User: A lone tryptophan sits among the helix residues of this site on a bacterial polymerase nucleotidyl transferase domain-containing protein. What does a nanobody need here?

Target: MSSETRRDEVLAILQQFKDRRGERYGITRIGLFGSVARGDSGPDSDIDVVYETDAPNLFRASHMRQELEEWMGCHVDVIRLRARMNPRLKARIQNEARYVT

Starting nanobody: QVQLVETGGGLVQAGGSLRLSCAASGSTSRLLYMGWFRQAPGKEREFVATIFLLGDTSYYADSVKGRFTISRDNGKNMVYLQMHSLKPEDTAIYYCAASNRLGRDWSARPSYWGQGTQVTVSS

Expert: The starting binder sets its CDR loops against two target helices, one carrying E9, A12 and I13, the other W71 and M72. All structures and binding effects here are computed rather than measured, and may be mistaken. Numbering is sequential along each chain, not by antibody convention.

User: What does S29F/R30T do in CDR1?

Expert: Binder S29 grazes target R20, while R30 forms a salt bridge with target E70 and rests on W71. The mutant underperforms the start in silico. F29 lies against R20 and W71, but T30 makes no lasting contact, so the added packing may not repay the lost arginine.

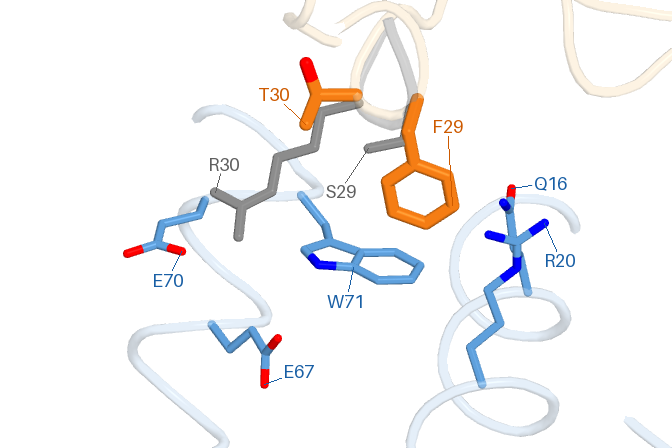
S29F/R30T is shown near target R20, E70 and W71, with old side chains gray, new ones orange and target residues blue. In every panel, a dashed line is a polar contact in that particular model; the discussion ignores those that don't recur across predictions.

User: And S29D/L102R?

Expert: Binder S29 again only brushes R20, while L102 in CDR3 touches target I13 and M72, with a backbone hydrogen bond to M72. The modelled interface improves, making this the best design so far. D29 forms a salt bridge with R20. R102 covers target V10, I13 and M72 and hydrogen-bonds to the backbones of W71 and M72, despite the like charge of target R6 nearby. Binder R101 loses its hold on target G73. Either substitution could account for the gain.

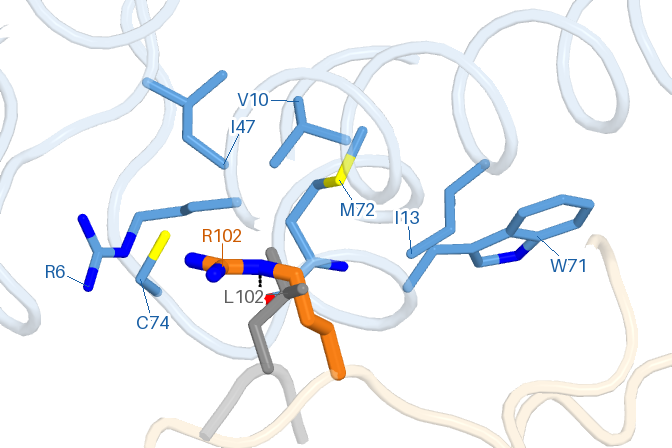
L102R is shown with target R6, V10, I13, W71 and M72.

User: What about adding W106P/A108D?

Expert: Neither CDR3 residue steadily touches the target in the best design so far. The pair is predicted to be helpful and is carried forward. P106 and D108 make no stable contact in this mutant either, so the contacts do not explain the gain.

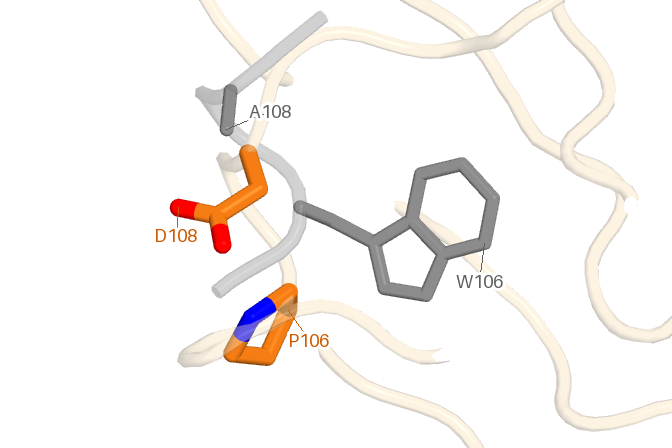
W106P/A108D is shown with no target residue close enough to draw.

User: How does F52W fare?

Expert: F52 in CDR2 lies across target E9, A12 and I13. This mutant is far inferior by the score to the best design so far. W52 keeps E9 and I13 but loses A12, and binder Y33 stops packing against E9. The larger ring probably fits this helix face poorly.

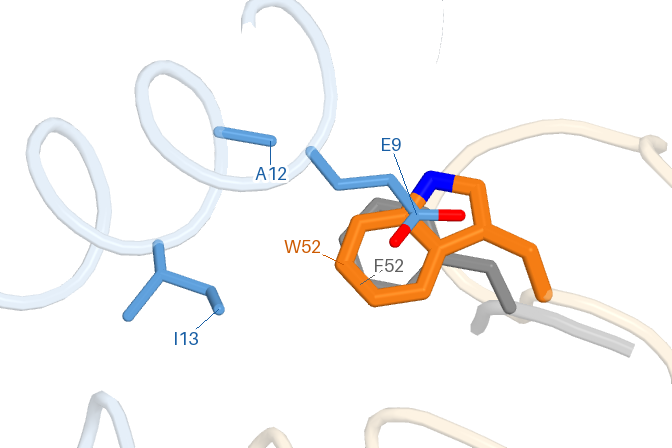
F52W is shown beside target E9, A12 and I13.

User: What happens with L32S/L54I?

Expert: L32 in CDR1 touches target I13, and L54 in CDR2 spans A12, I13 and Q16. The modelled interface deteriorates sharply, and the binder cannot be placed reliably. A small polar serine and a differently branched isoleucine may disrupt the hydrophobic cover over I13, though their effects cannot be separated.

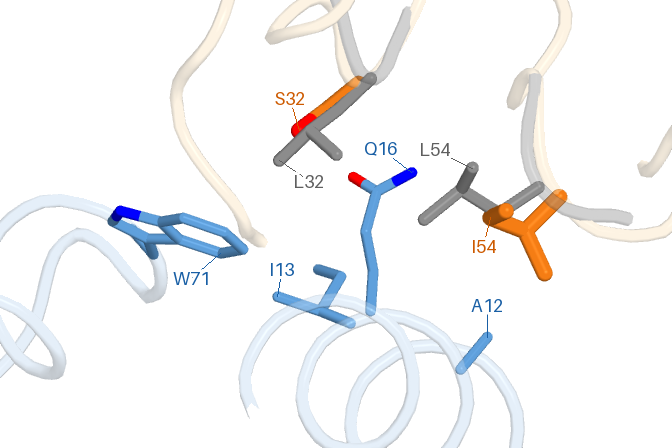
L32S/L54I is overlaid on the earlier design's pose near target A12, I13 and Q16.

User: And F52Q/R104G?

Expert: Binder F52 covers target E9, A12 and I13, while R104 in CDR3 now forms a salt bridge with target D44. The pair is predicted to be very harmful. No dependable pose emerges, plausibly because an aromatic surface and a charge pair disappear together.

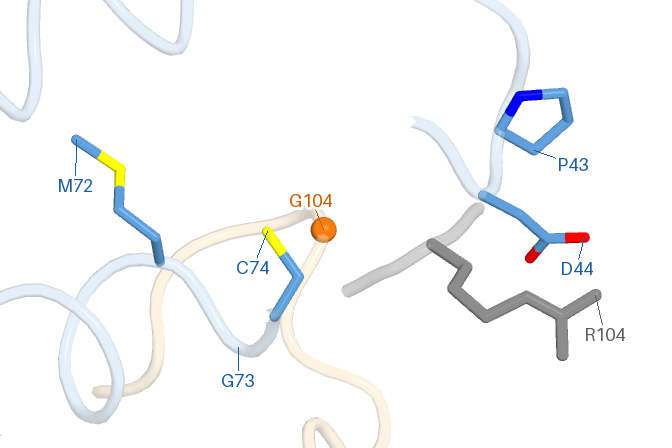
R104G is overlaid on the earlier design's pose near target P43 and D44.

User: What does L32Y do?

Expert: Binder L32 rests against target I13. The mutant underperforms by a wide margin in silico, and its position on the target is uncertain. Tyrosine may be too bulky or too polar for the space leucine fills.

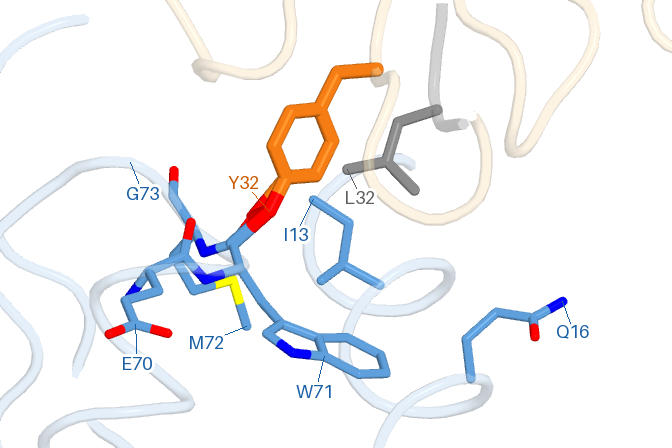
L32Y is shown with target I13, Q16 and W71.

User: How about R101S/R102E?

Expert: Binder R101 only skims target E69, E70, W71 and G73, whereas R102 packs against V10, I13 and M72 and bonds to the target backbone. By the score, this mutant is far inferior, with no trustworthy pose. Removing two positive charges and adding a negative one may suit this largely acidic site poorly, even with target R6 close by.

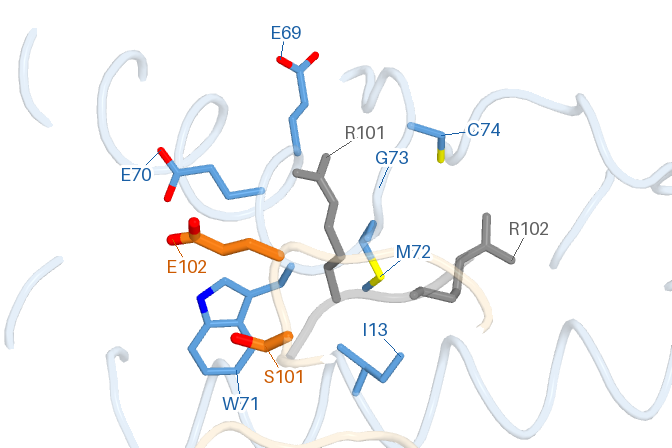
R101S/R102E is overlaid on the earlier design's pose near target I13, E69, E70, W71 and M72.

User: What comes of G55L?

Expert: G55 in CDR2 has no side chain and no regular contact with the target. The mutant outperforms the best design so far in silico and replaces it. L55 settles against target D8 and A12, probably extending the patch that binder F52 and L54 form along the helix.

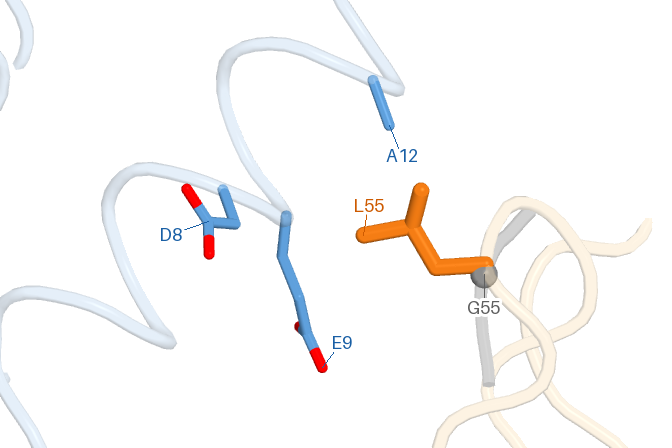
G55L is shown beside target D8, E9 and A12.

User: And L54P/R109V?

Expert: Binder L54 lies against target A12, I13 and Q16, while R109 in CDR3 has no steady partner on the target. The modelled interface deteriorates. P54 merely grazes A12 and Q16, V109 remains unengaged, and binder Y33 loses its packing on target E9. Proline's short reach is a likely cause.

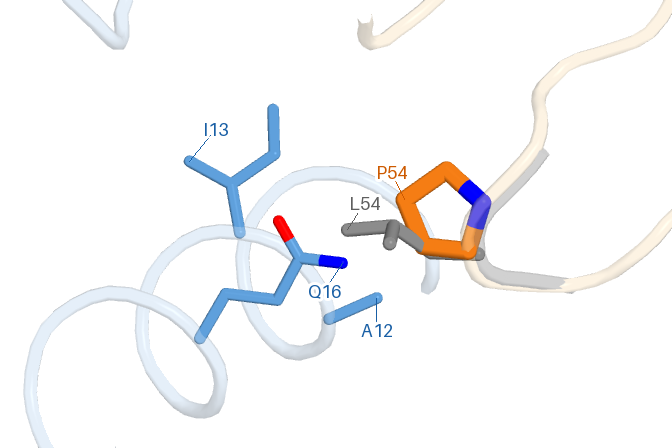
L54P is shown with target A12, I13 and Q16.

User: What about L54P/G103P?

Expert: This replaces the same helix-covering leucine, along with G103 in CDR3, which makes no lasting target contact. The combination is predicted to be harmful. P54 again loses I13, and P103 finds no partner. Binder Y59 gains packing on target E9 as Y33 loses it, and binder R101 settles on target W71, but these shifts apparently do not compensate.

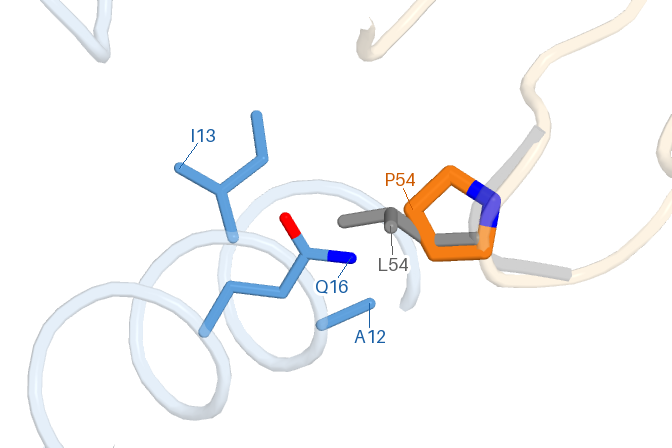
L54P is drawn beside target A12, I13 and Q16.

User: How does L32R compare?

Expert: Binder L32 still sits against target I13. The mutant is greatly inferior by the score, and no reliable placement is found. A long, charged side chain probably matches this nonpolar spot poorly. Together with the serine and tyrosine mutants, it suggests that both leucine's size and its hydrophobicity matter.

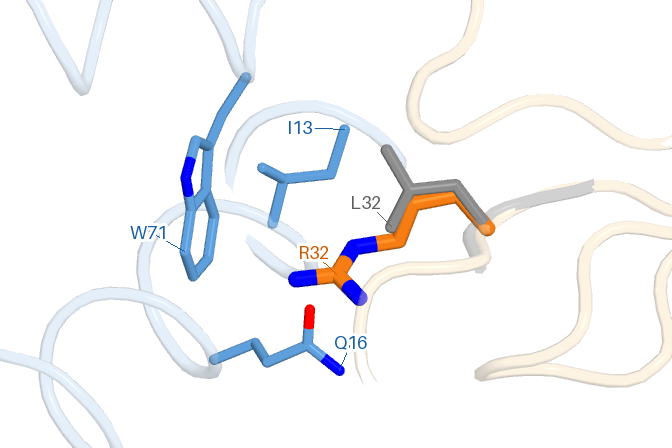
L32R is overlaid on the earlier design's pose near target I13, Q16 and W71.

User: And L54P/S99T?

Expert: Binder L54 contacts target A12, I13 and Q16, while S99 in CDR3 has no consistent contact. In silico, the mutant underperforms. P54 only brushes A12 and Q16, T99 adds no contact, and binder Y33 again loses packing on E9. L54P is never tested alone, but the same outcome with three different partners points to it.

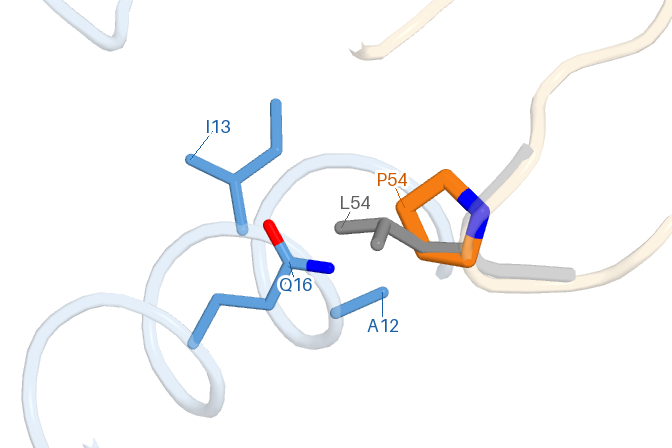
L54P appears alongside target A12, I13 and Q16.

User: What does R102P do?

Expert: Binder R102 lies over target V10, I13 and M72 and hydrogen-bonds to the backbones of W71 and M72. The substitution is predicted to be harmful. P102 touches I13, W71 and M72 but loses V10 and both hydrogen bonds, while binder Y33 and Y59 also lose some packing. Proline is short and has no NH to donate, which probably explains the decline.

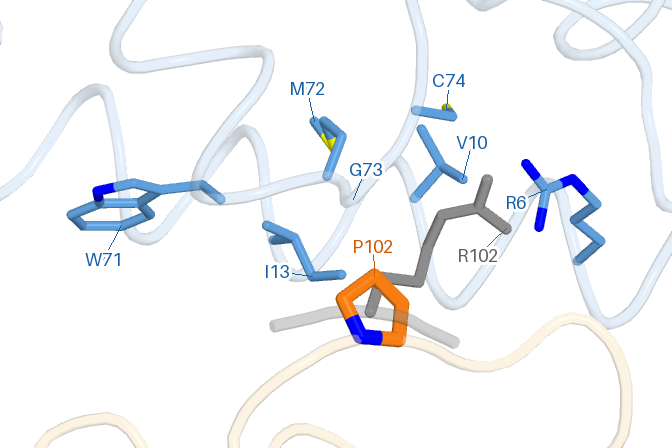
R102P is shown with target V10, I13, W71 and M72.

User: What happens with L55F/Y59F?

Expert: Binder L55 touches target D8 and A12. Y59, also in CDR2, rests on target M1 and T5 and hydrogen-bonds to E9. The modelled interface deteriorates severely, leaving the pose uncertain. F59 lacks tyrosine's hydrogen-bonding hydroxyl, and F55 may crowd the helix, so either could be responsible.

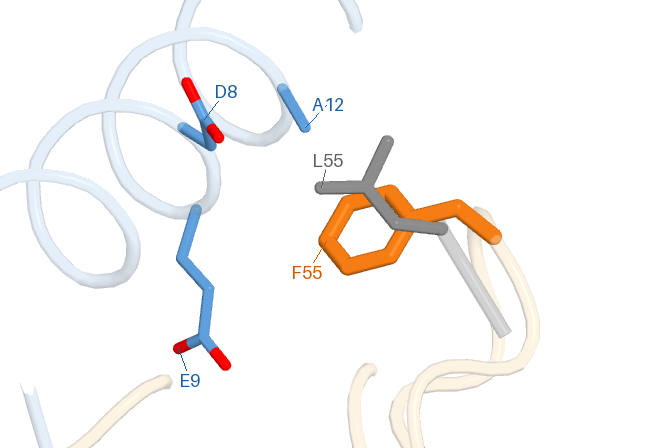
L55F is overlaid on the earlier design's pose near target D8, E9 and A12.

User: How about R102I/R104I?

Expert: Binder R102 combines packing on target V10, I13 and M72 with bonds to the target backbone, and R104 pairs with target D44. The mutant underperforms heavily in silico. I102 touches E9 and I13, and I104 touches target P43, but the arginines' hydrogen bonds and salt bridge are gone, as is the bridge from binder D29 to target R20. Nonpolar contact alone seems a poor replacement.

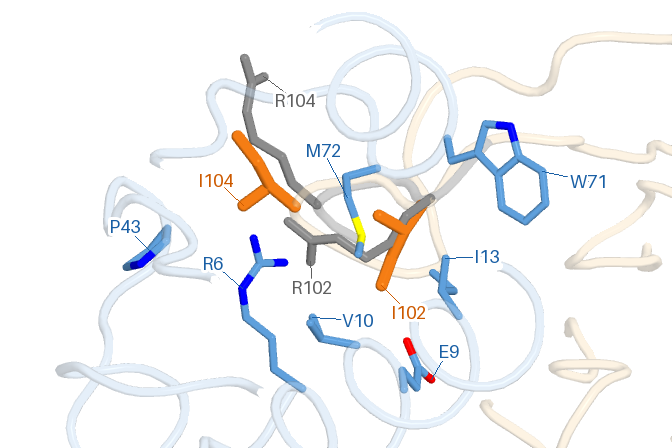
R102I/R104I is shown with target E9, I13, P43 and M72.

User: Which design comes out best, and what does this target want?

Expert: The best carries S29D/G55L/L102R/W106P/A108D. It is far superior to the start by the score, and its interface is predicted with confidence.

Final nanobody: QVQLVETGGGLVQAGGSLRLSCAASGSTDRLLYMGWFRQAPGKEREFVATIFLLLDTSYYADSVKGRFTISRDNGKNMVYLQMHSLKPEDTAIYYCAASNRRGRDPSDRPSYWGQGTQVTVSS

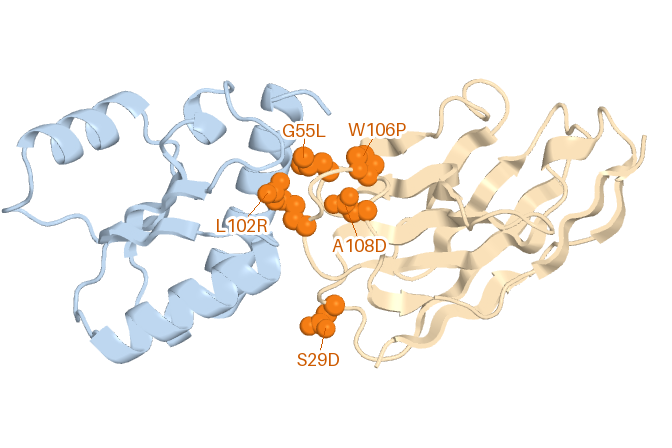
The whole final complex is shown with the target pale blue, the binder pale orange and side chains that differ from the start as orange spheres.

User: Which positions matter most for further design?

Expert: The predictions favor a closely fitted hydrophobic patch around target A12 and I13, made of leucines at binder positions 32, 54 and 55 and phenylalanine at 52. Beside it, binder Y33 and Y59 hydrogen-bond to target E9.

At binder position 102 they favor arginine, which offers both a long chain for packing and hydrogen bonds to the target backbone. Around the edge they favor complementary charges, with binder D29 facing target R20 and binder R104 facing target D44. Binder R30 rests on target W71, and P106 touches target M1 in the final model, though the benefit of W106P/A108D remains unexplained.

The predictions argue against polar or bulkier residues at 32, a larger ring at 52, and proline at 54 or 102. Mutants with paired substitutions also caution against stripping the arginines from 102 and 104 or the hydroxyl from 59.